# Editing a minibinder against a DUF4136 domain-containing protein

A tryptophan lies on a β-sheet of the target, the DUF4136 domain-containing protein of Larsenimonas rhizosphaerae, in a site that also offers tyrosines, a valine and an arginine. The starting design, a 93-residue minibinder, lays its third helix across this surface and pairs its fourth strand with a target strand. All structures and effects on binding are a prediction model's plausible estimates, not measurements.

Target sequence: MMTVARTTGCAAALLLLAGCAASDHIITPELTATPNTVITRTGEGVFVSGYWFRAPYRFESKTDALDCLSRQVKAQGGEVSDIDAGDNELQMGIVLPVSEMLLATRLHFQHSNTEGNYYYFEKPRLGSNHDERVSASGNHPAIDLRDGLKALTDNIQACLPSA

Starting binder sequence: MKAEKIAKKIIKKVLKQIEKGEDFLSIDLSDFFDEEDLEDITFTYRKKDDGSYLFTLSNENEETEFPFRFRKKDIKFLEKLVEKILEEMIEKQ

This is the structural model for those sequences.
Amino acid sequence: MMTVARTTGCAAALLLLAGCAASDHIITPELTATPNTVITRTGEGVFVSGYWFRAPYRFESKTDALDCLSRQVKAQGGEVSDIDAGDNELQMGIVLPVSEMLLATRLHFQHSNTEGNYYYFEKPRLGSNHDERVSASGNHPAIDLRDGLKALTDNIQACLPSA
Amino acid sequence: MKAEKIAKKIIKKVLKQIEKGEDFLSIDLSDFFDEEDLEDITFTYRKKDDGSYLFTLSNENEETEFPFRFRKKDIKFLEKLVEKILEEMIEKQ
């Protein structure tokens, strides 16, 4: 961990501490190569604020779409809550196991016959209390969550009626 | 909702500027909307070399960013992203 070329001591220790804090503020390159994340940089580090996915238009009715959303979340071992069904947007809270993590997020499903379907997973949180932010700078939890949510999105799309 | 209206106006301006070929935009939201809740929030976009855009919303404490590549107009999706990012920033104040 410590790499010192010419100097050691209190000043070197301070520089190393600043370096460690800076490394916690660097976004994992694999995550930035995939343009479907919303990332927030703070004094405490870099975190995933959301995941989003585009899909072809598939929509027939609010009732059908809500059924597909709910069933696919439950099929993956999750739970749904706080459903809000608007004209062009369906929302729900979900709690979903992904790669040995417990993810809590609010899913926003938008449908448009001219723009397609959009899935936005707002404010992802981890842990049994749904209070841990998803780091964008560490080992691959953020990537595993992205991939799991993409799979969920694909399953919902397959459930929705084709256009 | 207030954030939804703000997001719609931001995206309208973005699309107009992109149509003009402008690769960069920076808006101080409090000045642009004359709204106290938007104090110190800045919206930007920058066109990247690969043709996609990097959008940011920032204040003194944090900066939220997302890349985006247009396929068609994609108006509703951009509005949603900006709306939710704005809501979170305003709620933290």
């Amino acid at each position: 961990m410590m790499t010192v070329a010419r100097t050691t001591g209190c000043a070197a220790a301070l520089l190393l501490l600043a370096g460690c804090a800076a490394s916690d503020h660097i976004i994992t390159p694999e995550l930035t190569a995939t343009p479907n994340t919303v990332i927030t940089r703070t004094g405490e580090g870099v975190f995933v604020s959301g995941y989003w996915f585009r899909a072809p238009y598939r929509f027939e009715s609010k009732t059908d779409a809500l059924d597909c959303l709910s069933r696919q979340v439950k099929a993956q071992g999750g739970e749904v809550s706080d459903i809000d069904a608007g004209d062009n947007e369906l929302q729900m809270g979900i709690v979903l196991p992904v790669s040995e993590m417990l993810l809590a997020t609010r899913l926003h499903f938008q449908h448009s016959n001219t723009e397609g379907n959009y899935y936005y997973f707002e404010k992802p949180r981890l842990g049994s209390n749904h209070d841990e932010r998803v780091s964008a700078s560490g080992n691959h939890p953020a990537i595993d969550l992205r991939d799991g949510l993409k799979a969920l999105t694909d399953n919902i799309q397959a459930c929705l009626p084709s256009a | 909702m207030k954030a939804e209206k703000i997001a719609k106006k931001i995206i309208k301006k973005v699309l107009k500027q992109i149509e003009k070929g402008e690769d960069f935009l920076s808006i101080d939201l409090s000045d642009f909307f004359d709204e106290e809740d938007l104090e110190d929030i800045t919206f930007t976009y920058r066109k990247k070399d690969d043709g996609s855009y990097l959008f940011t919303l920032s204040n003194e404490n944090e900066e939220t960013e997302f890349p985006f590549r247009f396929r068609k107009k994609d108006i509703k999706f951009l509005e949603k992203l900006v709306e939710k990012i704005l809501e979170e920033m305003i709620e933290k104040q």

Each trial edits the reference, the best binder so far, which is at first the starting design.

1. The modeled complex suggests that N61D/F66E/F68Y/D74P greatly loosens binding. In the reference, binder Asp74 forms a salt bridge with target Arg54 and a hydrogen bond with target Tyr118, while binder Phe66 and Phe68 cover target Val38 and Trp52, respectively. The variant cannot be placed reliably. Proline removes the carboxylate and may distort the helix, but its effect is not isolated.

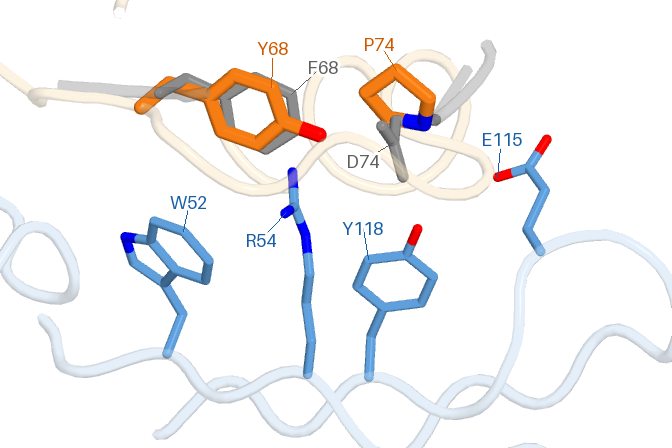
D74P and F68Y, overlaid on the reference pose near target Trp52, Arg54 and Tyr118, with old side chains gray, new ones orange and target residues blue. Dashes in these pictures mark polar contacts in a single prediction; the description keeps to bonds found in a majority of the models.

2. The predicted effect of P67L/R71Q is an improvement. Binder Leu67 rests against target Pro35, as proline did. In the binder's loop, Arg71 held a positive charge beside target Arg54, whereas neutral Gln71 only grazes it. Relief of repulsion is a likely reason, although leucine may also suit a strand better. This variant becomes the reference.

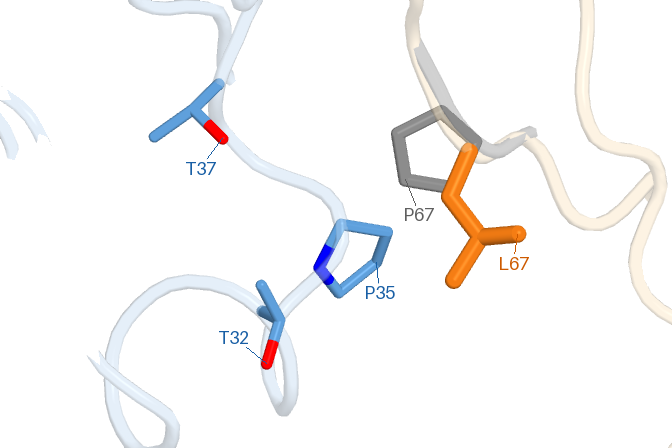
P67L beside target Thr32, Pro35 and Thr37.

3. E65L/L67R/I75L/K76V is expected to weaken binding sharply. In the reference, binder Glu65 pairs its backbone with target Ile39 and makes a salt bridge with target Arg41. Leucine cannot supply that charge, which may contribute, but the variant has no dependable pose from which to judge. The edits are dropped.

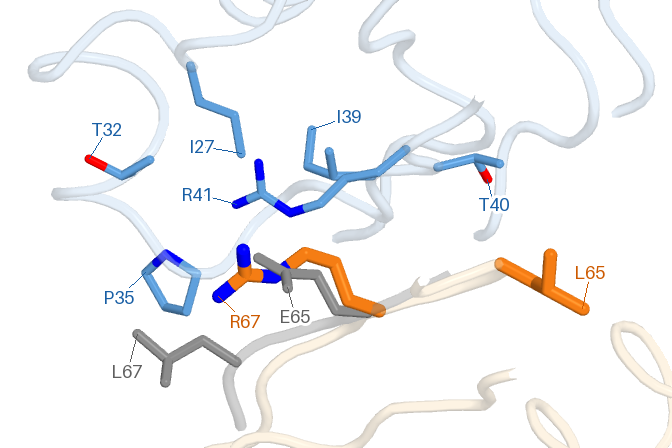
E65L and L67R, overlaid on the reference pose near target Pro35, Ile39 and Arg41.

4. The computed effect of D74E/L81K is strongly unfavorable. On the binder's helix, Glu74 keeps the salt bridge to target Arg54 but lacks the hydrogen bond to target Tyr118. Binder Leu81 touched target Trp52 and Tyr120, whereas lysine retains only the tryptophan. A charge in this nonpolar patch is probably costly, and the longer acid may fit less well.

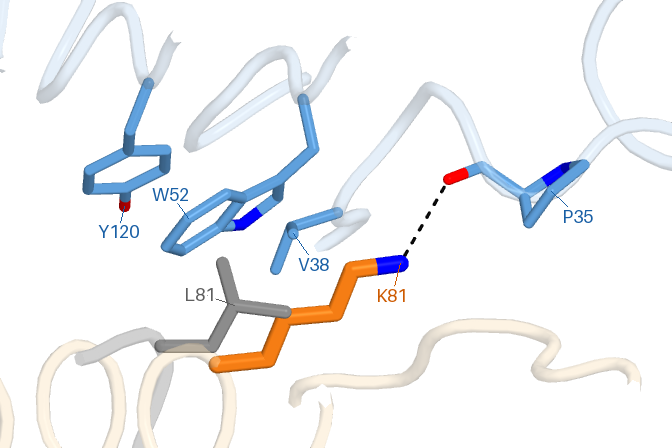
L81K among target Val38, Trp52 and Tyr120.

5. By the model's reckoning, K76N/K80Q binds about as well as the reference. Binder Asn76 preserves the contacts with target Glu115 and adds a hydrogen bond, while binder Gln80 gives up the salt bridge to target Glu89. Either that bridge matters little or the changes offset each other. Neither edit is kept.

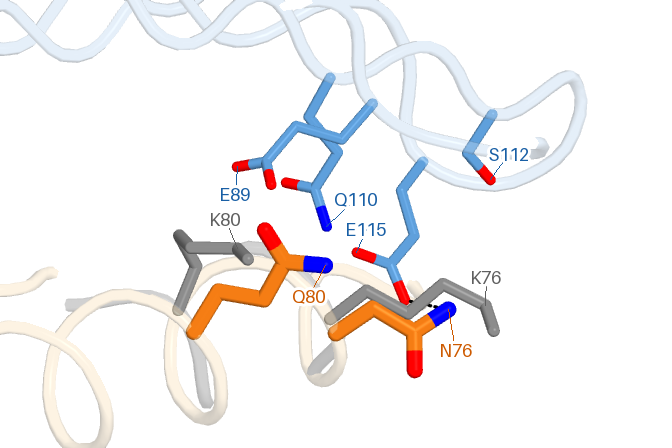
K76N and K80Q near target Glu89, Gln110 and Glu115.

6. The modeled complex suggests that E62D/E63L/L67V/K80Y loosens binding. Binder Tyr80 gains hydrogen bonds to target Glu89 and His108, but the pose shifts and the strand pairing slips. Target Arg41 and Ile39 now pair with binder Glu65 and Val67, in place of Glu63 and Glu65. The altered register may cost more than the tyrosine gains.

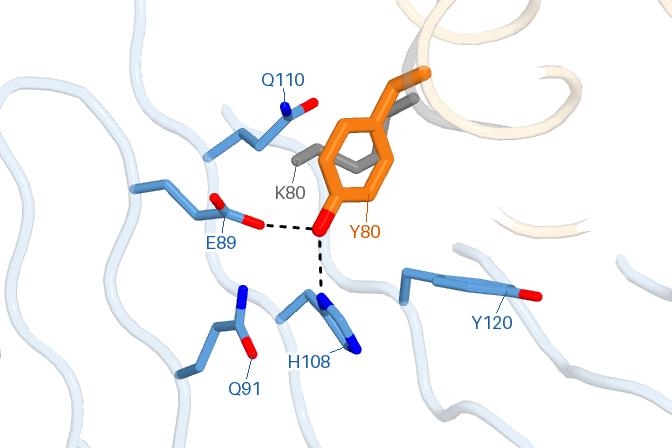
K80Y among target Glu89, His108, Gln110 and Tyr120.

7. The predicted effect of E65F/F66Q/K76L/E88I is a large reduction in binding. The edits remove binder Glu65, the charge partner of target Arg41, and make polar the binder side chain that covered target Val38. No trustworthy arrangement of the complex emerges, so the cause remains uncertain.

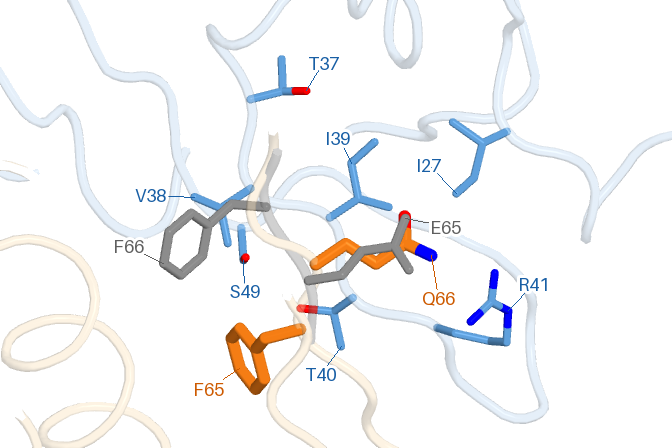
E65F and F66Q near target Val38, Ile39 and Arg41.

8. T64D/F68Y/R69K/E88R is expected to weaken binding greatly. Binder Asp64 keeps a hydrogen bond to target Thr40 but brings a charge against nonpolar target Val38, which may be unfavorable. Binder Tyr68, Lys69 and Arg88 make only glancing contacts, where their predecessors engaged target Trp52, Arg54 and Lys123, respectively. No single edit can be blamed.

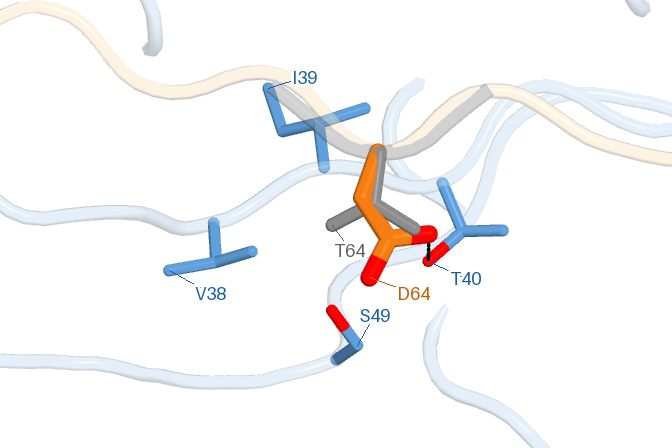
T64D beside target Val38, Ile39 and Thr40.

9. The computed effect of T64R/R69Q/K73W/K76Q is unfavorable. On the binder's strand, Arg64 lies against target Thr40 without threonine's hydrogen bond. Binder Gln76 gains a hydrogen bond to target Ser112, but binder Asp74 loses its bond to target Tyr118. The losses plausibly outweigh the gains, and the reference stands.

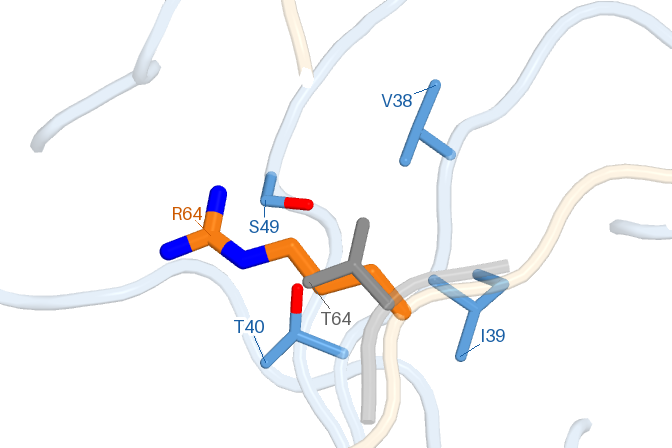
T64R near target Val38, Thr40 and Ser49.

10. By the model's reckoning, L67T/F68S/R69D/F70L is a stronger binder than the reference. The edited stretch, where the binder's strand runs into a loop, largely releases target Pro35, Trp52 and Arg54, and binder position 70 has no lasting contact before or after. Elsewhere, binder Glu65 settles against target Ile39, and binder Leu81 trades target Trp52 for Val38. The contacts do not readily explain the gain, though replacing a positive charge with a negative one near target Arg54 may help. All four edits enter the reference.

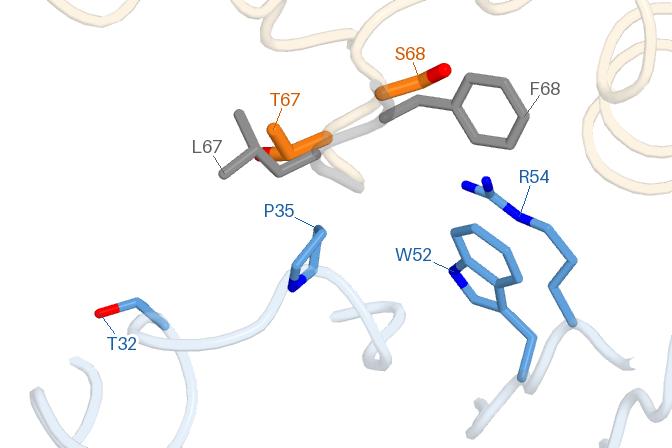
L67T and F68S near target Pro35, Trp52 and Arg54.

11. The modeled complex suggests that Q71Y/K73E leaves binding essentially unchanged. Binder Gln71, which in the current reference hydrogen-bonds to target Arg54, gives way to a ring that leans on the arginine. Binder Glu73 removes a positive charge near that same residue and keeps the contacts with target Glu115 and Tyr118. A lost bond and reduced repulsion may cancel, and the reference stays.

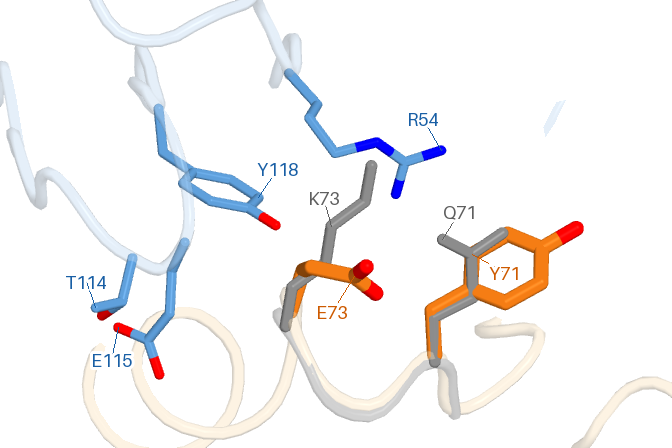
Q71Y and K73E near target Arg54, Glu115 and Tyr118.

12. The predicted effect of F77Y/I85M is a steep reduction in binding. Binder Phe77 nestles among target Trp52, Tyr118 and Tyr120, whereas tyrosine loses contact with the last of these. Farther along the helix, binder Met85 reaches target Val38 more fully than isoleucine did. The added hydroxyl may fit poorly in the aromatic cluster, though methionine could share responsibility.

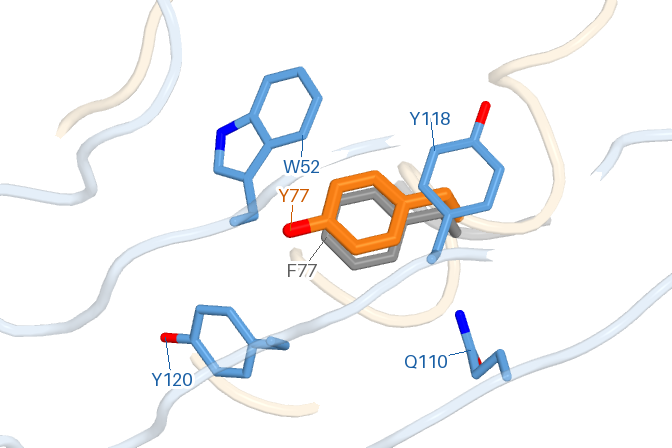
F77Y among target Trp52, Tyr118 and Tyr120.

13. E63G/K76D is expected to weaken binding severely. The binder adopts a different pose, in which its Gly63 lacks the backbone hydrogen bond to target Arg41. Binder position 76, formerly against target Glu115, now forms a salt bridge with target Arg54. Flexible glycine may destabilize the paired strand, and the new acid may favor the other placement.

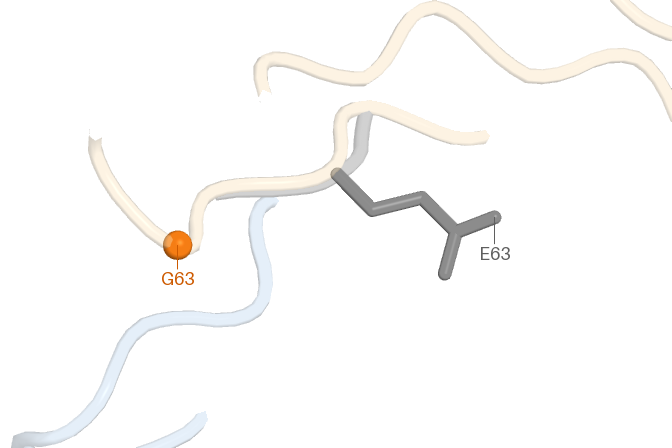
E63G, with the old binder overlaid on the new pose.

14. The computed effect of D74W/F77M is strongly unfavorable. Binder Trp74 touches target Arg54 but forfeits both the salt bridge to it and the hydrogen bond to target Tyr118. Binder Met77 loses target Trp52 and Tyr120, and the pose shifts. Removing the acid and the phenyl ring together probably unseats the helix.

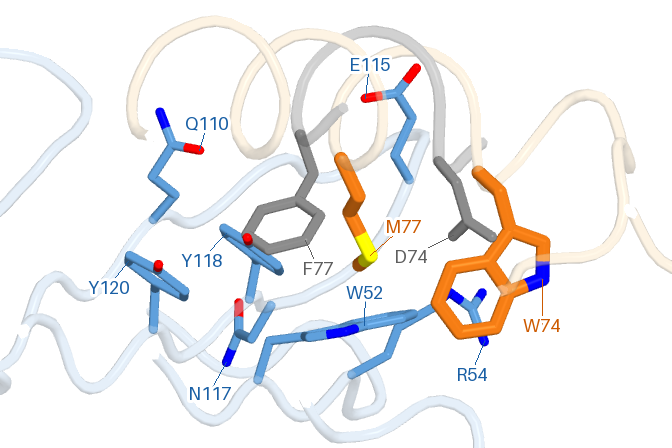
D74W and F77M near target Trp52, Arg54, Tyr118 and Tyr120.

15. By the model's reckoning, L81G/K84R is a much weaker binder than the reference. Glycine abandons the contacts of binder Leu81 with target Val38 and Tyr120, and binder Asp74 loses its hold on target Tyr118. Binder Arg84 gains a salt bridge to target Glu89, which apparently cannot offset the missing nonpolar bulk and glycine's poor helix propensity.

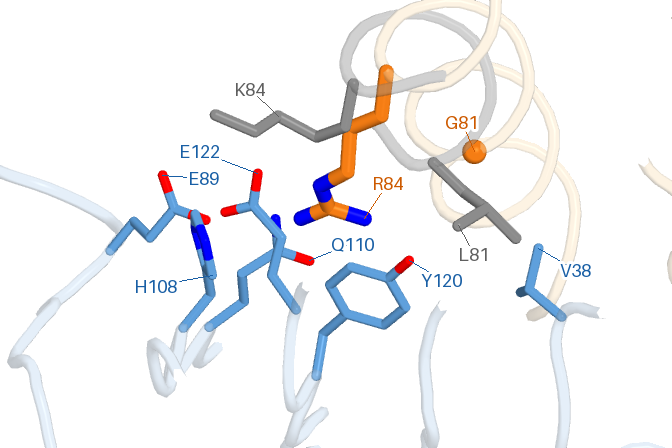
L81G and K84R near target Val38, Glu89, His108 and Tyr120.

The best design overall comes from trial 10. It differs from the start by P67T/F68S/R69D/F70L/R71Q and is predicted to bind better, with a confidently modeled interface.

Final binder sequence: MKAEKIAKKIIKKVLKQIEKGEDFLSIDLSDFFDEEDLEDITFTYRKKDDGSYLFTLSNENEETEFTSDLQKKDIKFLEKLVEKILEEMIEKQ

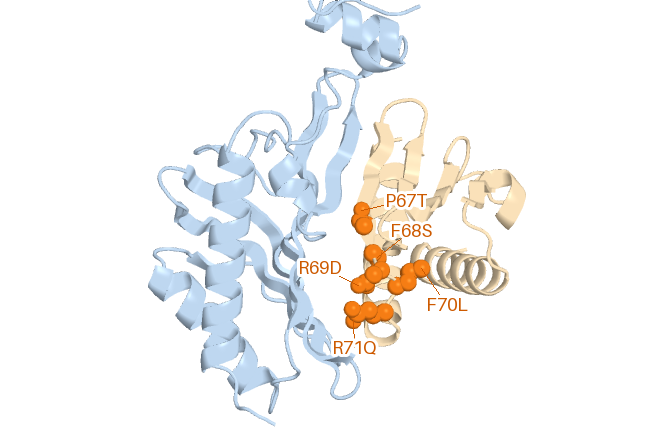
The final complex, with the target pale blue, the binder pale orange and side chains that differ from the start as orange spheres.

The predictions favor a binder that holds this target through a paired strand and an adjoining helix. On the strand, binder Glu63 and Glu65 make backbone hydrogen bonds to target Arg41 and Ile39. The favored side chains are a small hydroxyl-bearing one at binder position 64, for target Thr40, and an acid at 65, for target Arg41. On the helix, they are a short acid at binder position 74 for target Arg54 and Tyr118, an unsubstituted aromatic ring at 77 for target Trp52, Tyr118 and Tyr120, and an aliphatic side chain at 81 for target Val38 and Tyr120.

The models also favor a binder loop without arginines near target Arg54, and they tolerate small polar residues at binder positions 67 and 68. They disfavor variants that slip the strand register, put glycine or proline at the anchoring positions, place a charge at 64 or 81, or alter the ring at 77. Because every trial combines edits, these preferences for individual positions remain inferences.